The target was a DUF177 domain-containing protein from Helicobacter, possibly a single domain of it.

Target sequence: MASKIPFLRAFQVCKNGEKIPFCLQQDSVKFEGFLSYDRSYRDFIKLDARLQGEIELICDLSGEEYLEVLDNEVSFYLSNGKVSLDNEHFEEVVECENGSVDLEEILRGELEMIRCDYHIKTN

Starting nanobody sequence: EVQLLESGGGEVQPGGSLRLSCAASGFTFSSSSMSWYRQAPGKQREWVSEILSDGKTIYAESVKGRFTISRDNAKNTLYLQMSSLRAEDTAVYYCAKAQDDSLFEEDAHWGQGTLVTVKP

All structures and binding effects described here were predicted by computation, and none was measured.

Incorporating F104W into the binder's CDR3 (numbered sequentially along the chain) was predicted to boost affinity. The phenylalanine had rested against target A2, S3 and I5. Tryptophan kept those contacts and also reached K4 and the target's L103, a helix residue. Its larger ring system probably covered more of the surface between the target's N-terminal segment and that helix. This variant became the parent, the design on which further substitutions were made.

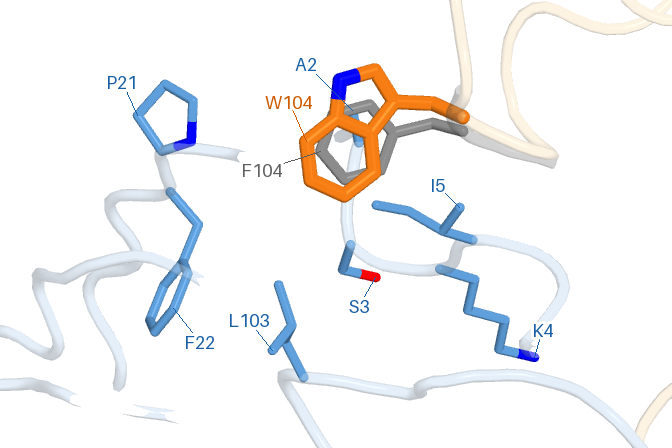
F104W is shown with the old side chain in gray, the new one in orange, and target A2, S3, K4, I5, P21, F22 and L103 in blue. In every panel, a dashed line is a polar contact in that particular model; only those that persist from model to model count as bonds in the text.

Next to the parent, the E106L variant was predicted to bind far worse. This CDR3 glutamate had touched target A2 and formed hydrogen bonds with S3 and with the backbone of S3 and K4. With leucine, the binder could not be placed reliably on the target. A hydrocarbon side chain cannot accept hydrogen bonds, so the substitution likely removed an anchor on the target's N-terminal segment. The parent kept E106.

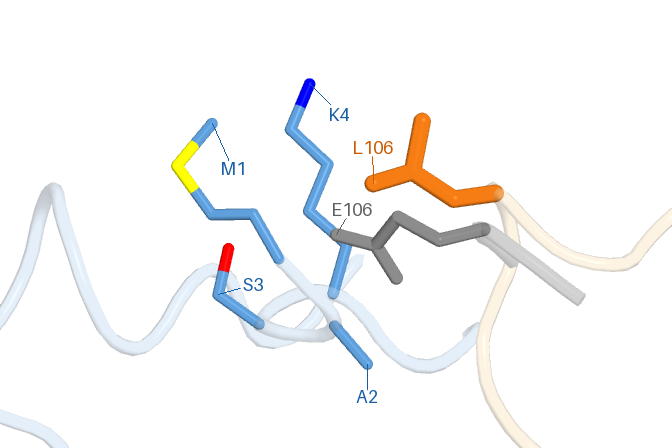
E106L is shown beside target M1, A2, S3 and K4.

Relative to the parent, E50M in CDR2 made the modelled interaction much weaker. The glutamate had formed a salt bridge with R9, on a target helix, and the methionine variant had no dependable binding geometry. Methionine is similarly long and flexible but uncharged, which suggests that the arginine needed an opposite charge more than a filled space. The substitution was dropped.

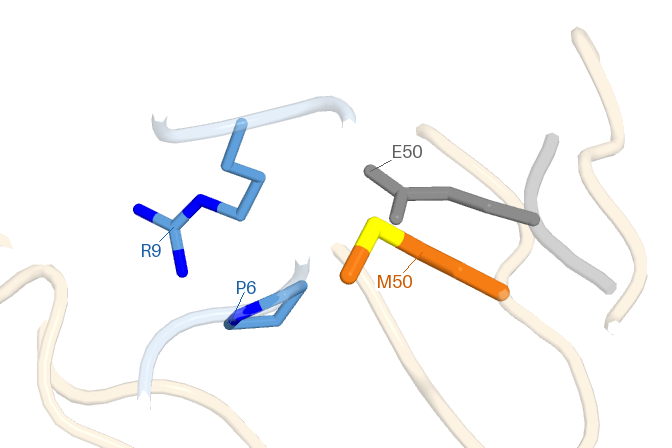
E50M appears with target P6 and R9.

My read of the prediction for E106F was a large loss in affinity. The parent's hydrogen bonds from this position to target S3 and K4 depended on side-chain oxygens, which phenylalanine lacks. No convincing complex emerged, so the ring's own contacts were unknown, but added nonpolar surface apparently did not replace the polar attachment. Glutamate stayed in place.

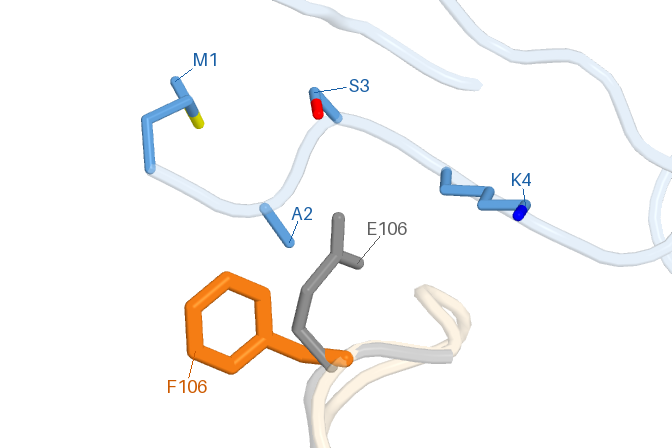
E106F is drawn against target residues M1 through K4.

The E106Y variant's computed grip on the target was far looser than the parent's, and its position on the target was uncertain. Tyrosine can form hydrogen bonds, but its neutral hydroxyl sits at the end of a long, rigid ring. It was probably a poor stand-in for the compact carboxylate that had engaged target S3 and K4 together. The parent was unchanged.

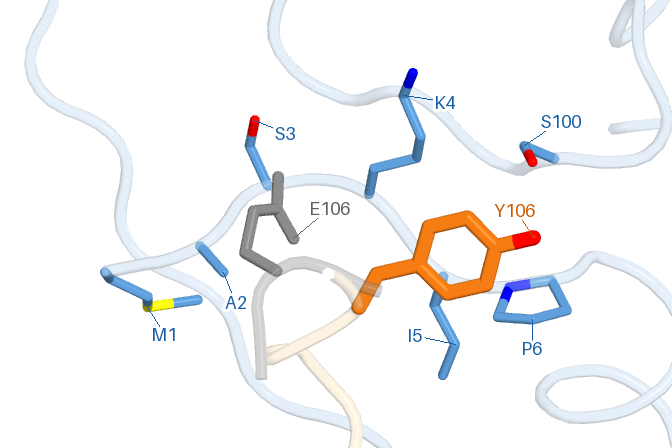
E106Y is shown with target residues M1 through P6 and S100.

Incorporating E50L and E106W together was predicted to reduce affinity sharply, and left no well-defined complex. The pair removed both the charge that met target R9 and the carboxylate that held target S3 and K4. Their shares of the loss could not be separated, although the earlier single substitutions suggested that losing either glutamate might have been enough. Neither was carried forward.

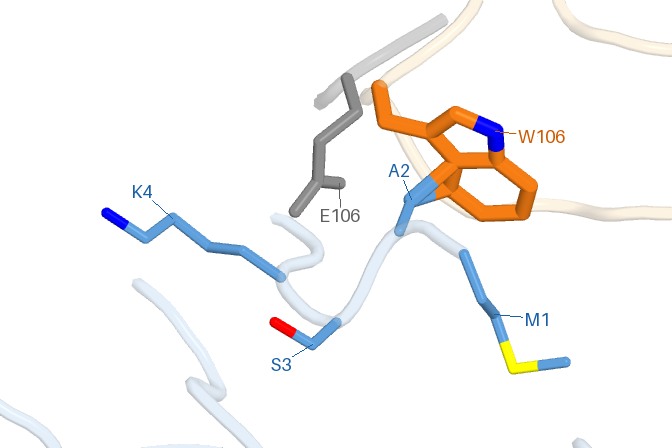
E106W, from the paired variant, appears beside target M1, A2, S3 and K4.

Next to the parent, the variant with L52Y in CDR2 and A98P in CDR3 was expected to bind better. Binder L52 had made no consistent target contact, whereas tyrosine brushed target R9 and Q12. Binder A98 had only grazed R9, whereas proline settled against it. The proline ring may have supported the arginine while stiffening the base of CDR3, and the tyrosine may have added a little coverage of the helix. Neither substitution was tried alone, so the gain belonged to the pair, and both entered the parent.

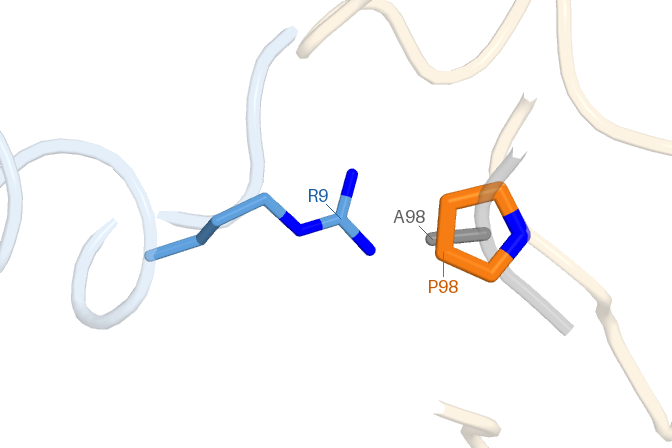
A98P, from the paired variant, is shown with target R9.

Relative to this new parent, E105M in CDR3 made the predicted interaction far weaker. The glutamate had lain against target K4 and P6, formed a backbone-to-backbone hydrogen bond with K4, and hydrogen-bonded to target S100. Methionine preserved the backbone pairing and the packing, and even added contact with target I5. However, the bond to S100 disappeared, as did a backbone hydrogen bond between binder L103 and target R9. The extra nonpolar contact seemingly could not repay those polar losses, and E105 was retained.

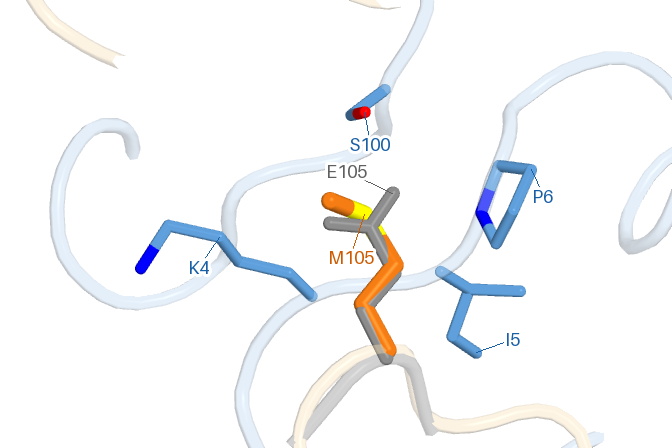
E105M is drawn with target K4, I5, P6 and S100.

For E105Y, my read of the modelling was a steep drop in affinity. No trustworthy arrangement of the two proteins remained to compare with the parent's. The bulky ring may have been unable to sit beside target K4 and P6 while directing its hydroxyl toward S100, and it also lacked the glutamate's charge. The variant was set aside.

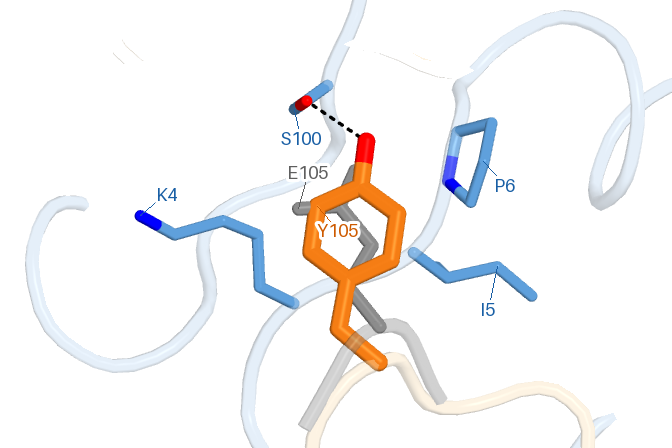
E105Y appears among target K4, I5, P6 and S100.

The P98E variant's predicted hold on the target was much looser than the parent's. Proline had leaned against target R9, while glutamate gave no reliable bound structure. An acid near an arginine might look attractive, but R9 already had a salt-bridge partner in binder E50. Crowding another negative charge there, or giving up proline's backbone constraint, could explain the loss. The parent kept P98.

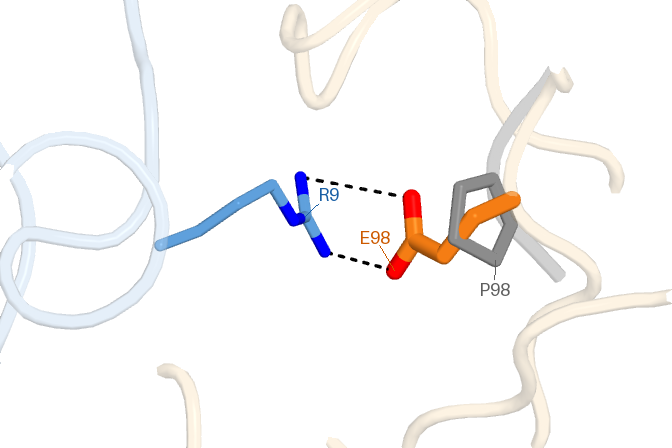
P98E is shown next to target R9.

Incorporating I58M and W104Q was computed to lower affinity greatly. In the parent, I58 in CDR2 had touched target L8, and W104 had spread across target A2, S3, K4, I5, F22 and L103. The variant's placement was too uncertain to assign new contacts. Replacing a broad aromatic face with a small polar amide was a plausible cause, but the methionine's contribution was not isolated. Both substitutions were discarded.

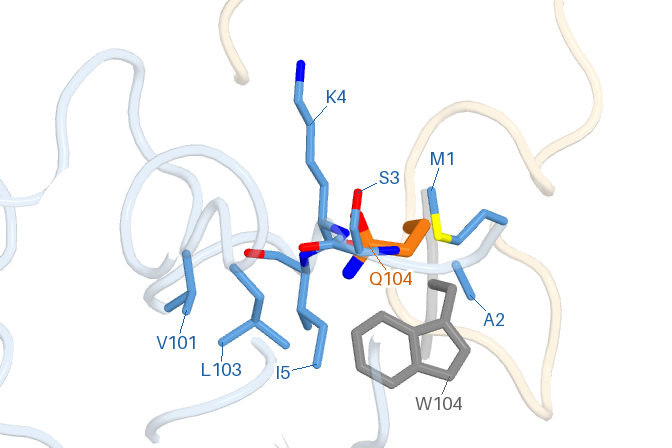
W104Q, with the variant laid onto the parent's pose, is shown with target residues M1 through I5, V101 and L103.

Next to the parent, the W104S variant was modelled as binding far worse, with no clear docking position. Serine was too short to span the surface that tryptophan had covered, from target A2 and I5 across to F22 and L103. Because this substitution came alone, it gave more direct support to the inference that position 104 needed a large, mostly nonpolar side chain. Tryptophan remained.

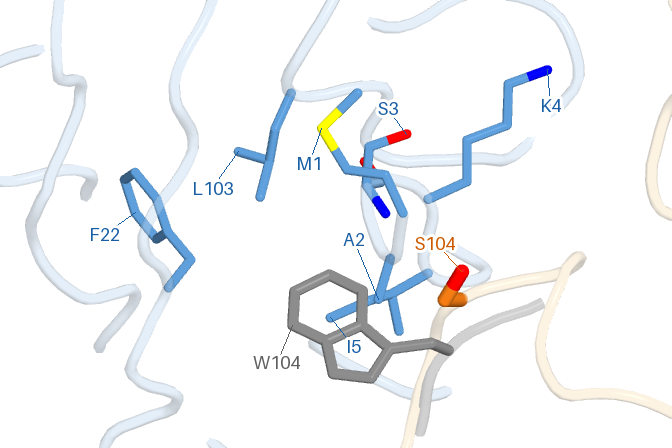
W104S, overlaid on the parent's pose, appears with target residues M1 through I5, F22 and L103.

Relative to the parent, I58L made the computed interaction stronger. Isoleucine and leucine both sat against target L8, so the contacts alone did not explain the gain. The two side chains are equal in size, and moving the branch farther from the backbone may simply have given a more comfortable fit against the helix. I58L was carried into the parent.

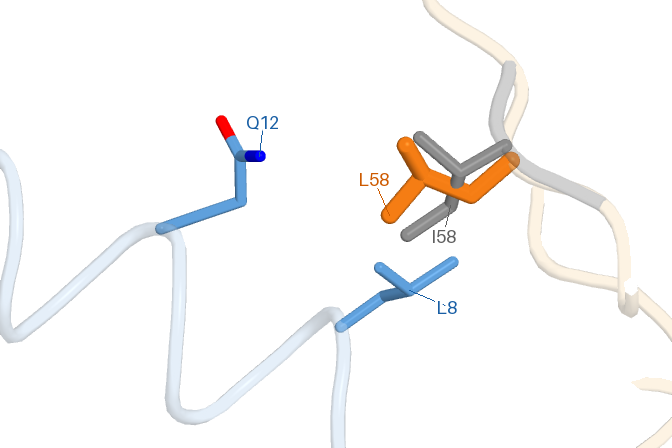
I58L is drawn with target L8 and Q12.

My read on P98Y was a predicted loss in affinity. Tyrosine maintained the contact with target R9 and extended to target P6. The packing around the arginine also shifted, with binder E50 gaining contact and binder L103 losing it. The larger ring may have disturbed how CDR3 enclosed R9, or the loop may have missed proline's rigidity. P98 was kept.

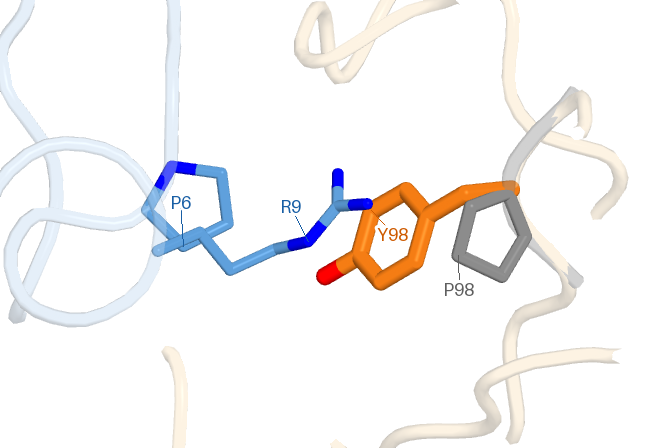
P98Y is shown with target P6 and R9.

The Y59Q variant's expected grip was about as tight as the parent's. At this CDR2 position, tyrosine and glutamine each made only glancing contact with target L8. The side chain probably lay too far toward the edge of the interface for the change from aromatic ring to amide to matter. The parent retained Y59.

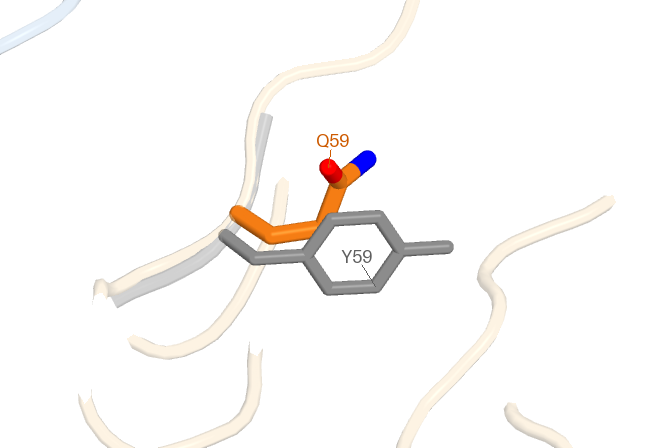
Y59Q is shown with no target residue close enough to be drawn.

Incorporating E105Q was predicted to reduce affinity. Glutamine preserved the backbone pairing and packing with target K4, along with the hydrogen bond to target S100, but lost contact with target P6. It also removed a negative charge near K4, which may have mattered even though the parent showed no salt bridge there. The loss was milder than those seen with methionine or tyrosine, consistent with a similarly shaped polar side chain doing part of glutamate's job. E105 stayed.

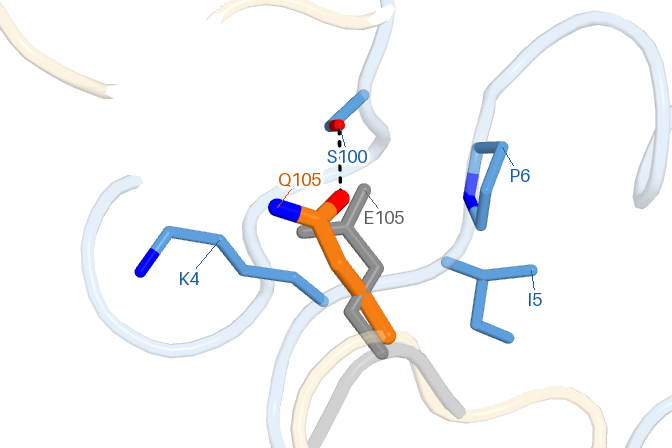
E105Q appears beside target K4, I5, P6 and S100.

Next to the parent, the variant combining P98Q and E106M was predicted to bind worse. Glutamine at binder position 98 stayed against target R9 and added a hydrogen bond to it. Methionine at 106 touched target M1 and A2 but gave up the glutamate's packing and hydrogen bonds with S3 and K4. Elsewhere, binder W104 gained contact with target I20, and binder W47 lost contact with target G99. The missing hydrogen bonds fitted the earlier losses at 106, although this variant retained a defined complex and fell less far. The two substitutions' effects could not be separated, and neither was adopted.

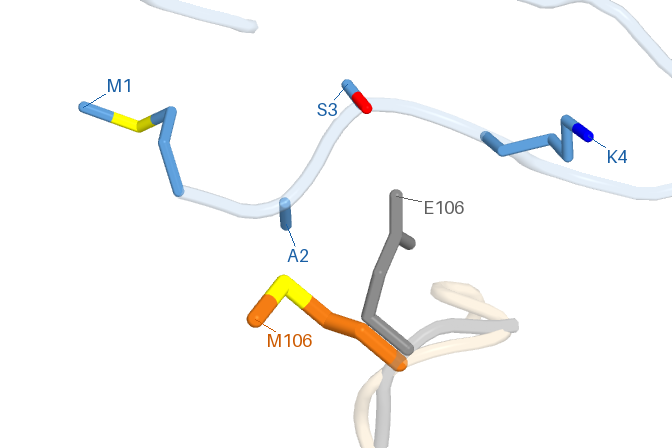
E106M, from the paired variant, is drawn with target M1, A2, S3 and K4.

The best design overall carried L52Y, I58L, A98P and F104W. It was predicted to bind far better than the starting nanobody, and its interface was modelled with confidence.

Final nanobody sequence: EVQLLESGGGEVQPGGSLRLSCAASGFTFSSSSMSWYRQAPGKQREWVSEIYSDGKTLYAESVKGRFTISRDNAKNTLYLQMSSLRAEDTAVYYCAKPQDDSLWEEDAHWGQGTLVTVKP

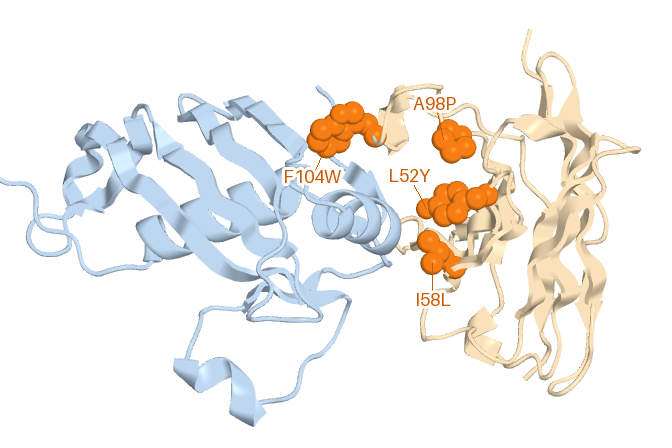
The whole final complex is shown with the target in pale blue, the binder in pale orange, and the side chains that differ from the start as orange spheres.

Against this target, the predictions favored a CDR3 that combined broad packing with precise polar contacts along the N-terminal segment. Tryptophan was the best residue tried at binder position 104, covering target A2 through I5 as well as F22 and L103. Glutamate was preferred at 105, where it hydrogen-bonded to target S100 while its backbone paired with K4, and at 106, where it held target S3 and K4.

On the helix bearing target L8 and R9, the predictions favored leucine at binder position 58 against L8, glutamate at 50 for the salt bridge to R9, and proline at 98 beside that arginine, a residue gained together with Y52. Other contacts were never tested by substitution. Binder L103 lay against target I5, R9, V13 and I20, and binder K56 hydrogen-bonded to target Q12. Framework residues Q44, E46 and W47 met target N98, with W47 also covering P6, L8 and G99.

Binder position 59 tolerated glutamine, but the central positions were less forgiving. The predictions argued against small or polar replacements for W104, and against an acid or a bulky ring in place of P98. Most consistently, they disfavored trading binder E50, E105 or E106 for a hydrophobic side chain, even where the replacement reached a new part of the target.